The binder covers a sheet of strands on large ribosomal subunit protein uL18, along with the loops that border it. The strands offer aromatic, aliphatic and polar side chains, while the loops carry several charges.

Target sequence: MARKGREQMRKIRHKRVRKGVAGTAERPRLCVYRSLRHIIVQAIDDDAGVTLAYASSLEEDVNGGGAVIGAKEIGKRIAERLKEKGITQVVFDRGGYRYAGRVAALANSAREGGLQF

Starting minibinder, 79 residues: SDEARELLEMLKPIAENNKKQLENPGKHKGNLKIFENLLRHMRKALEKLDKKGEDDPETREEAFELVDKYLDIIDKAQQ

Modelled complex:
């Protein structure tokens, strides 16, 4: 009996969610990736396969690293970076993760920063 | 500790989102810099792990190779 690992199950879930949330240049997809120590968000134009903006706990001066405080900072940063490009509407893709904890903190912070989704 | 594996497993889908651009940079060439910056942040994190020596060295090498592969593709696409 073959058992799928946790990462493989997350990938299956992510593919399922992504079918309903394609991004464009005018309304990019915010895609979230998280690990034990890090959180990363890309704003993606799926038609062109282009990252329009990104933010992550791997950047300099992210207080709290990949924890909830860091996730709030990352949400603020991605909102600022998209607004600098004139983009305020996004499609949120939680990456197969539950909409709770760090993912929710990032999303709420992005909304407070002016992104609409 | 498996931080190198965590970074490697995040890099794979992140890079997949840029696959079309990497294959045909064309009119989206300017956005390659944003992806390049992401890769350089990952590379810096891997360099810190390398100095600590706490993670599996094979996984660190695989992650470095993947990051450097994409950086090389971007470098060639920009000139």
């Amino acid at each position: 009996m073959a058992r799928k690992g946790r990462e493989q199950m997350r990938k299956i879930r992510h593919k399922r969610v992504r079918k309903g949330v394609a991004g464009t240049a005018e309304r990019p997809r915010l895609c979230v990736y998280r690990s034990l120590r890090h959180i990363i968000v890309q704003a993606i134009d799926d038609d062109a396969g282009v990252t329009l903006a990104y933010a992550s706990s791997l950047e300099e001066d992210v207080n709290g690293g990949g924890a909830v405080i860091g996730a709030k900072e990352i949400g603020k940063r991605i909102a600022e970076r998209l607004k600098e490009k004139g983009i305020t509407q996004v499609v949120f893709d939680r990456g197969g993760y539950r909409y709770a904890g760090r993912v929710a903190a990032l999303a709420n912070s992005a909304r407070e920063g002016g992104l609409q989704f | 500790s498996d931080e190198a594996r965590e970074l490697l497993e995040m890099l794979k889908p992140i890079a997949e989102n840029n696959k079309k651009q990497l294959e045909n940079p064309g009119k989206h060439k300017g956005n390659l810099k944003i992806f390049e910056n992401l890769l350089r942040h990952m590379r810096k994190a891997l360099e810190k792990l390398d100095k600590k020596g706490e993670d599996d060295p094979e996984t660190r090498e695989e992650a470095f190779e993947l990051v450097d592969k994409y950086l090389d593709i971007i470098d060639k696409a920009q000139q």

The binder's first helix runs from target Arg37, across Tyr33 and Gln42, to Val50. Its second helix lies over target Tyr54 and Leu58. All structures and outcomes here come from computation, and none has been measured in an experiment. Each trial mutates the working design, the best so far, and is compared with it.

Trial 1. Binder Lys20, in the first helix, hydrogen-bonds to the backbone of target Asp46 and Asp47 and rests against Ala48 and Gly49. Does the K20F variant retain less predicted affinity than the working design?

Prediction: No, it retains about the same, and the mutation is set aside. Phenylalanine only grazes target Ala48 and Gly49, and binder Asn17 loses its bond to target Gln42. The lysine's hydrogen bonds appear dispensable.

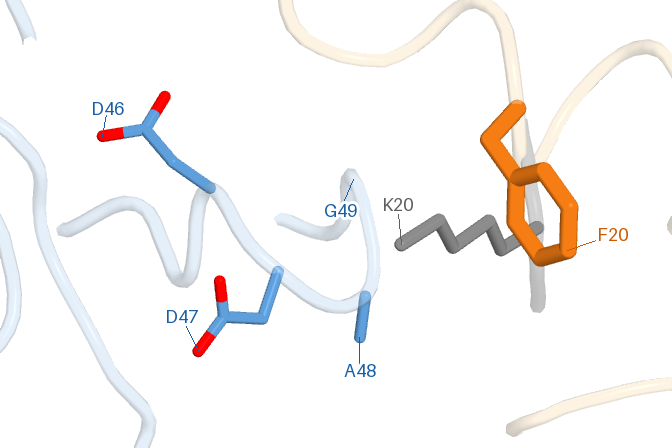
K20F beside target Asp46, Asp47, Ala48 and Gly49, with the old side chain gray, the new one orange and target residues blue. Throughout, dashed lines are the polar contacts of just the one model drawn; the description keeps to bonds found in a majority of the models.

Trial 2. Binder Lys44, in the second helix, forms a salt bridge with target Glu60. True or false: K44V strengthens modelled binding.

Prediction: False; binding is essentially unchanged, and Lys44 stays. Valine makes no lasting target contact, so the bridge probably contributes little, as is common when water competes for the charges.

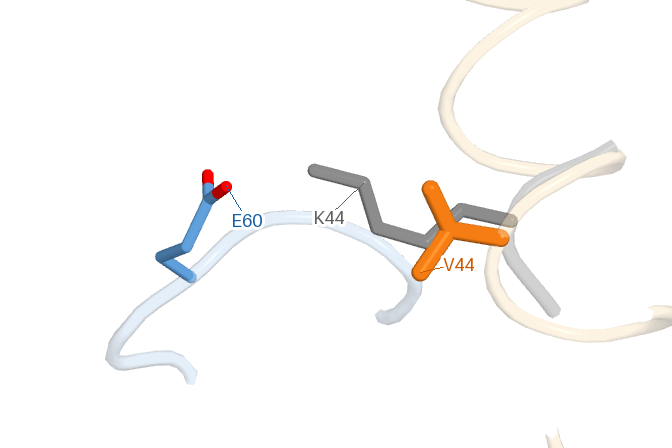
K44V with target Glu60.

Trial 3. Binder Lys20 contacts the target from Asp46 to Gly49. Is K20R expected to make the binder bind better?

Prediction: No, it binds far worse. The variant cannot be placed on the target reliably, so the result is uncertain and no contacts explain it.

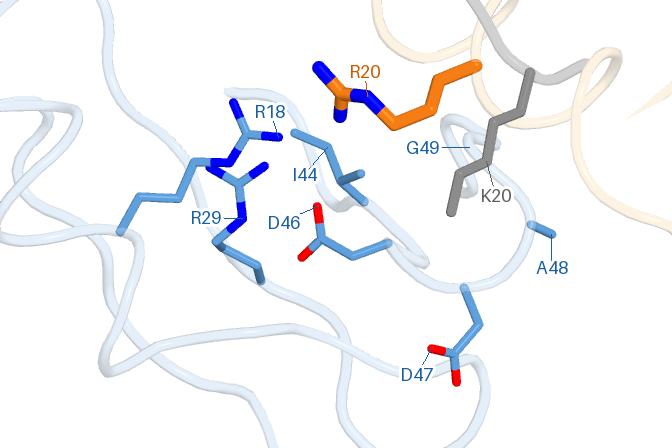
K20R laid onto the earlier design's pose, near target Arg18, Arg29 and Asp46 through Gly49.

Trial 4. Binder Asn18, in the first helix, hydrogen-bonds to target Thr51. What does N18M do to computed binding?

Prediction: It weakens binding greatly. Methionine finds no stable partner. Binder Gln21 and Asn31 pick up target Thr51, but binder Met10 and Asn17 lose contacts with target Tyr33. A short polar side chain here may help keep the helix seated.

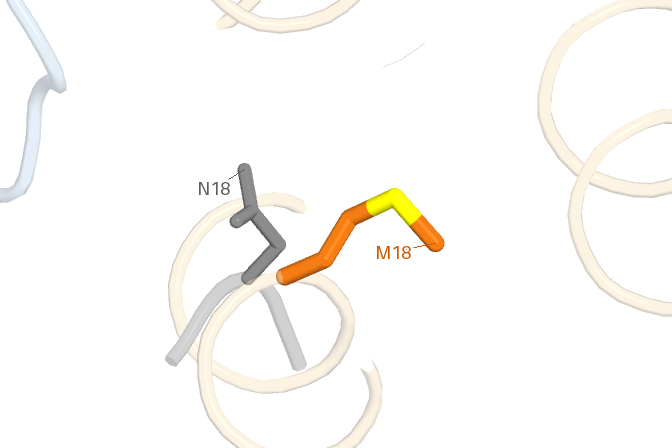
N18M, with the old binder laid onto the new pose and no target residue near enough to draw.

Trial 5. Binder Met10, in the first helix, lies against target Tyr33, Arg34, Ser35, His38 and Ile40. Would M10I be expected to give a better binder?

Prediction: Yes, a better binder, and M10I joins the working design. Isoleucine touches fewer residues, chiefly target Tyr33, and binder Glu3 stops packing against target His38. A compact side chain may fit this spot more comfortably than long, flexible methionine.

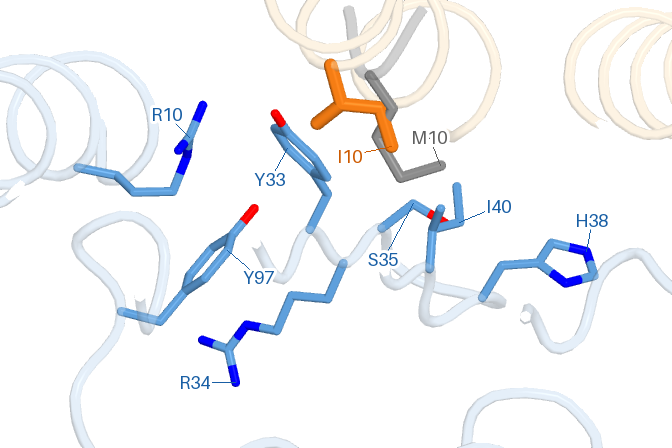
M10I among target Tyr33, Arg34, Ser35, His38 and Ile40.

Trial 6. Binder Met42, in the second helix, touches target Leu58. Relative to the working design, would M42F be expected to raise or lower binding?

Prediction: Raise it, most likely, and M42F is carried forward with M10I. The ring reaches both target Ile40 and Leu58, plausibly covering this hydrophobic patch more fully. Binder Ile14 loses contact with target Ile40, while binder Asn18 gains a bond to target Gln42 and binder Glu3 gains contacts with target Arg37 and His38.

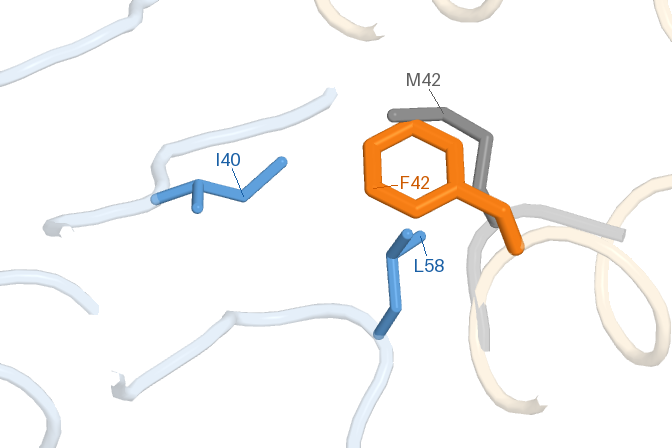
M42F with target Ile40 and Leu58.

Trial 7. Binder Ile10 now sits against target Tyr33 and Ile40. Does the I10K variant retain less predicted affinity than the working design?

Prediction: Yes, it retains less. Lysine gives up that packing and brings a positive charge near target Arg10, which probably repels it. Binder Glu6 also loses some contacts with target Arg37.

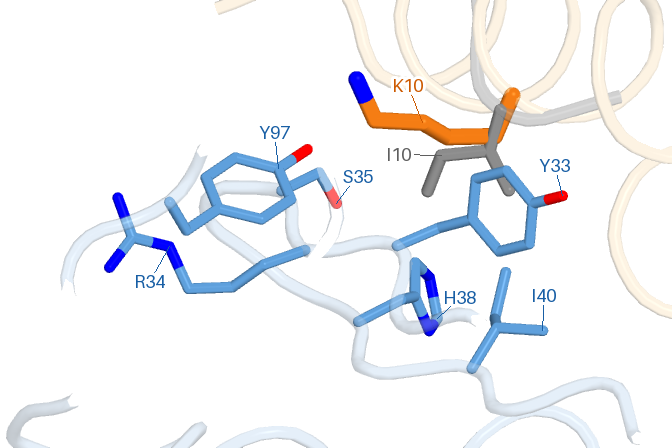
I10K among target Tyr33, His38, Ile40 and Tyr97.

Trial 8. Binder Asn17, in the first helix, hydrogen-bonds to target Arg29, Tyr33 and Gln42 and touches Ile44. True or false: N17Q strengthens modelled binding.

Prediction: False; binding gets weaker. Glutamine keeps only target Arg29 and Ile44. Its extra methylene probably carries the amide past the point where it can meet all three polar partners.

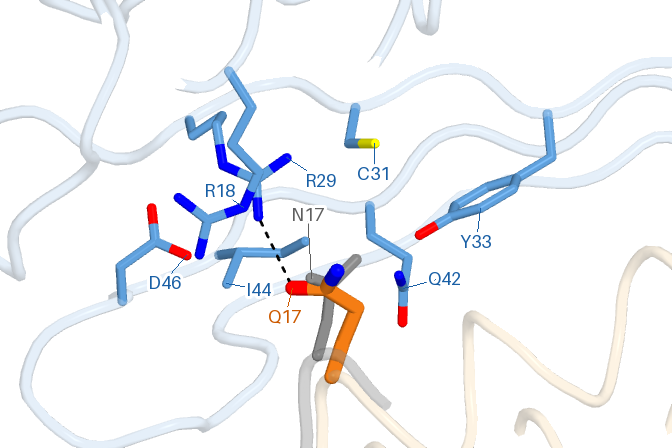
N17Q with target Arg29, Tyr33, Gln42 and Ile44.

Trial 9. Binder Asn31, in the second helix, rests on target Val50. Is N31K expected to make the binder bind better?

Prediction: No, it binds much worse. Lysine holds no consistent contact, and the binder adopts a different pose. A long, charged side chain may be hard to accommodate here, though the shift obscures the cause.

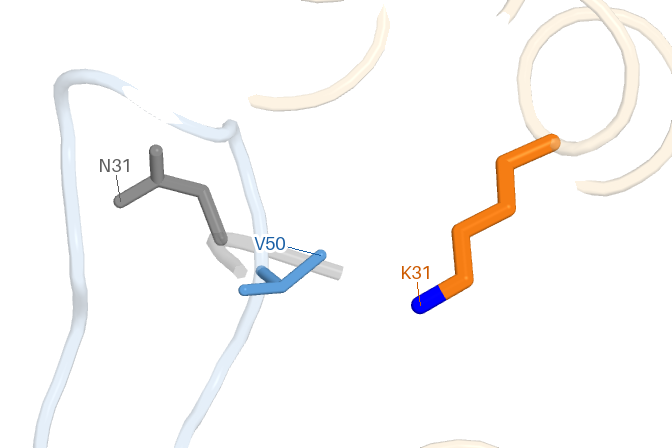
N31K near target Val50, with the old binder laid onto the new pose.

Trial 10. Binder Glu3, early in the first helix, lies against target Arg37 and His38, with a salt bridge to the former and a hydrogen bond to the latter. What does E3K do to computed binding?

Prediction: It weakens binding. Lysine still touches target Arg37, but like charges now face each other. That repulsion likely outweighs the new contacts binder Glu6 makes with target Leu36 and His38.

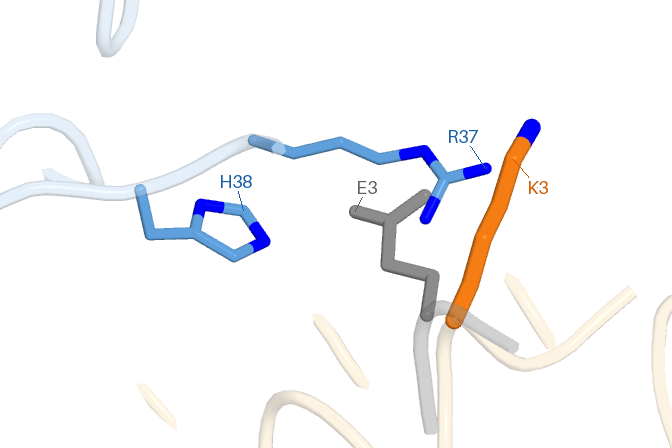
E3K with target Arg37 and His38.

Trial 11. Binder Phe42 spans target Ile40 and Leu58. Would F42I be expected to give a better binder?

Prediction: No, a far worse binder. Isoleucine keeps neither contact, and the binder sits differently on the target. Hydrophobicity alone seems insufficient when the side chain lacks reach.

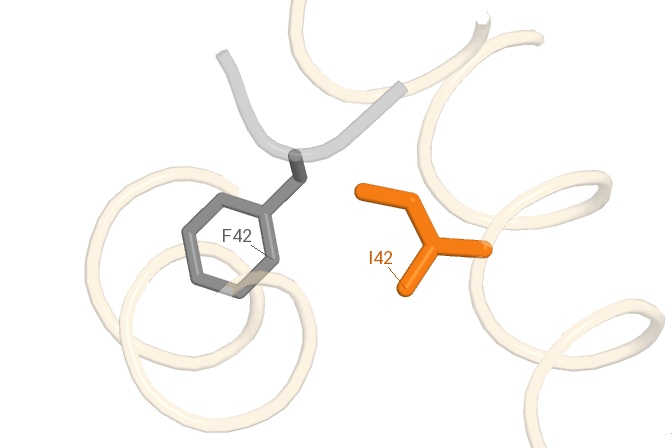
F42I, with the old binder laid onto the new pose and no target residue within drawing range.

Trial 12. Binder Asn24, in the loop between the first two helices, has no persistent target contact. Would N24H be expected to raise or lower binding?

Prediction: Neither; it likely leaves binding unchanged, and Asn24 stays. Histidine does not engage the target either, which presumably explains the tolerance.

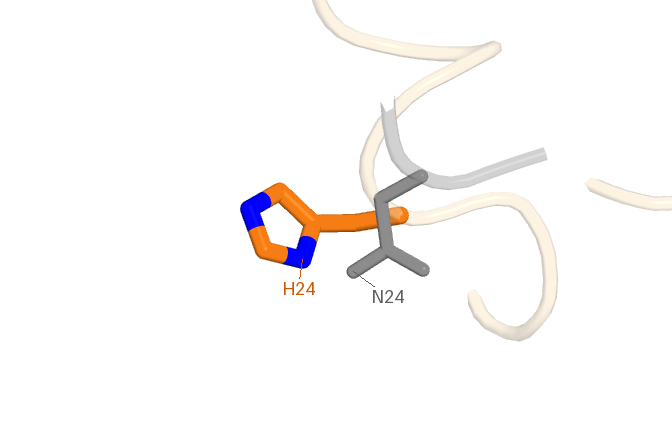
N24H, with no target residue close enough to show.

Trial 13. Binder Pro13, in the first helix, leans on target Tyr33. Does the P13M variant retain less predicted affinity than the working design?

Prediction: No, it retains about the same, and Pro13 is kept. Methionine touches the same ring, apparently serving equally well. Binder Glu3 trades its salt bridge to target Arg37 and its contacts with His38 for hydrogen bonds to target Ser35 and the backbone of Leu36 and Arg37.

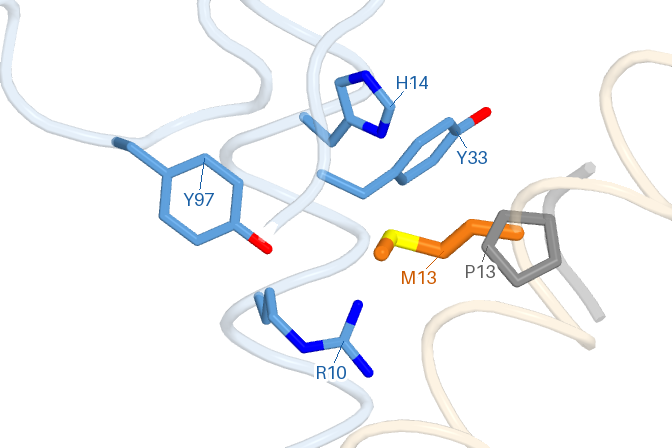
P13M with target Arg10, His14, Tyr33 and Tyr97.

Trial 14. Binder Ile14, in the first helix, nestles against target Tyr33 and Gln42, with a backbone hydrogen bond to the latter. True or false: I14H strengthens modelled binding.

Prediction: False; binding gets much weaker. Histidine touches target Tyr33, Ile40 and Gln42 and bonds to Gln42, but binder Ile10 loses target Tyr33 and binder Asn18 loses its bond to target Gln42. Burying a polar ring and disturbing its neighbours may cost more than the new contacts repay.

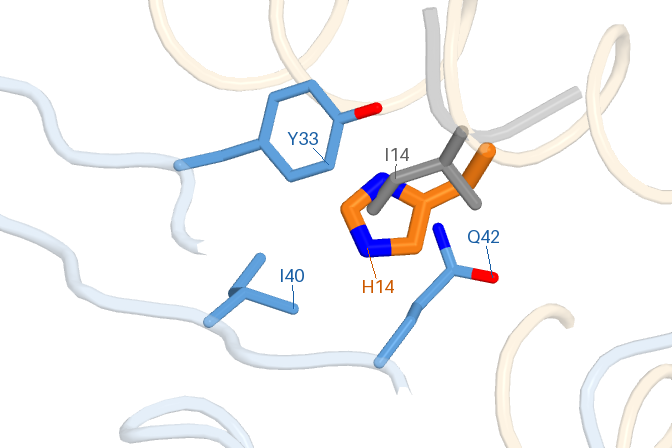
I14H with target Tyr33, Ile40 and Gln42.

Trial 15. Binder Ile10 contacts target Tyr33 and Ile40. Is I10N expected to make the binder bind better?

Prediction: No, binding stays about the same, and Ile10 remains. Asparagine keeps target Tyr33 and bonds to the backbone of Arg34, while binder Glu3 rearranges as it does with P13M. Since methionine and lysine both fare worse than isoleucine, compactness seems to matter more here than hydrophobicity.

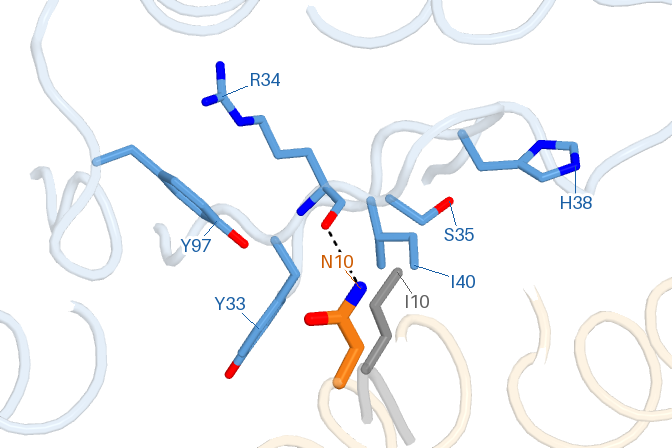
I10N among target Tyr33, Arg34, Ser35 and Ile40.

Trial 16. Binder Asn17 bonds to target Arg29, Tyr33 and Gln42 beside Ile44. Would N17E be expected to give a better binder?

Prediction: No, a worse binder. Glutamate forms a salt bridge with target Arg29 and keeps Tyr33 and Ile44, but loses Gln42 and approaches the negative Asp46. As with glutamine, extra length probably spoils the hydrogen-bond network, and repulsion may add to the cost.

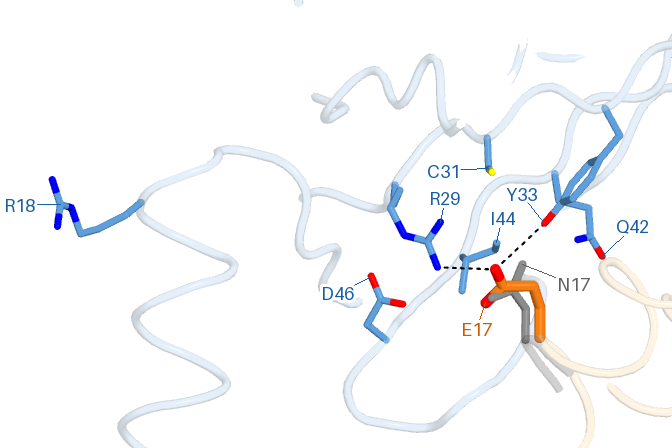
N17E with target Arg29, Tyr33, Gln42, Ile44 and Asp46.

Trial 17. With M10I/M42F in place, binder Lys20 bonds to the backbone of target Asp47 and touches Ala48 and Gly49. What does K20R do to computed binding in this setting?

Prediction: Nothing notable; binding holds steady, and Lys20 stays. Arginine bonds to the backbone of target Asp46 and Asp47. Its earlier poor showing may therefore reflect the different background or the unreliable placement, rather than a general intolerance of arginine.

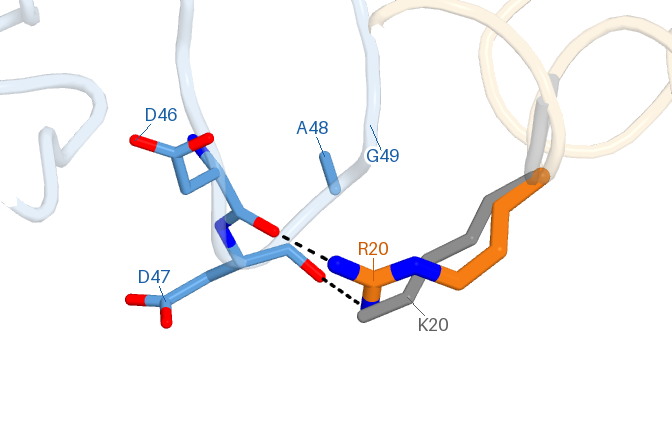
K20R with target Asp46, Asp47, Ala48 and Gly49.

Trial 18. The ring of binder Phe42 lies on target Ile40 and Leu58. Would F42V be expected to raise or lower binding?

Prediction: Lower it sharply, most likely. Valine only brushes target Leu58, and binder Asn37 and His41 lose contacts with target Tyr54. Like isoleucine, it appears too short for the patch, and its branching may also suit the helix poorly.

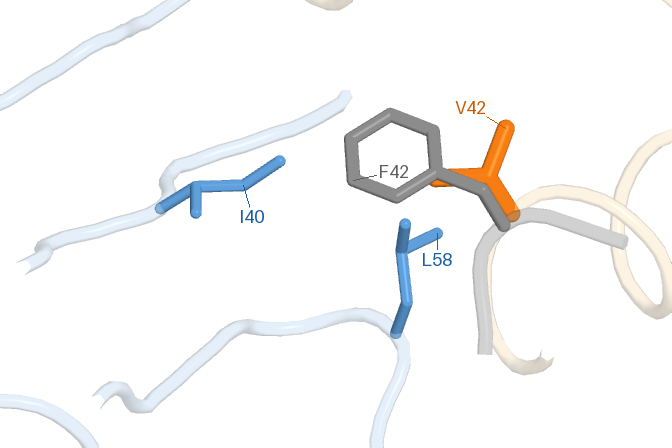
F42V with target Ile40 and Leu58.

The best design overall is M10I/M42F, which is predicted to bind better than the start and has a confidently modelled interface.

Its sequence: SDEARELLEILKPIAENNKKQLENPGKHKGNLKIFENLLRHFRKALEKLDKKGEDDPETREEAFELVDKYLDIIDKAQQ

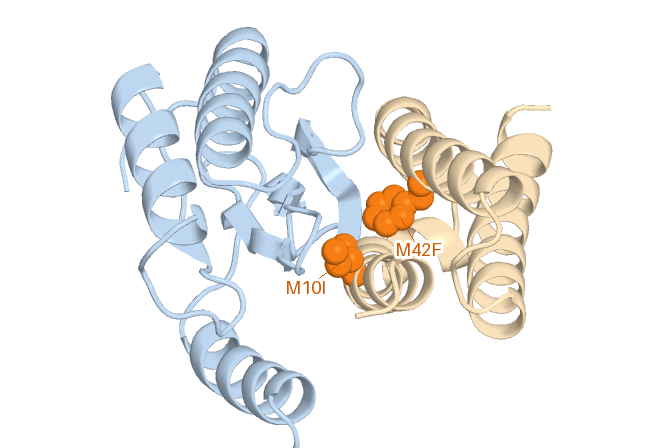
The whole final complex, with the target pale blue, the binder pale orange and the M10I/M42F side chains as orange spheres.

The predictions favor a binder that fits the target's sheet closely. At binder position 42 they prefer phenylalanine, large enough to span target Ile40 and Leu58, over methionine, and strongly disfavor short, branched residues. Position 10, against target Tyr33, suits a compact, uncharged side chain such as isoleucine or asparagine. Nearby position 14 does much better with isoleucine than with histidine.

They also favor asparagine at three binder positions: 17, bonding to target Arg29, Tyr33 and Gln42; 18, bonding to target Gln42 and Thr51; and 31, beside target Val50. Every longer replacement tried there lowers predicted binding. Binder position 3 prefers glutamate to lysine opposite target Arg37, and positive charge is also best kept away from target Arg10. Binder positions 13, 24 and 44 tolerate the mutations tried, as position 20 mostly does. Throughout, the predictions reward side chains of fitting length and charge more than they reward extra contacts.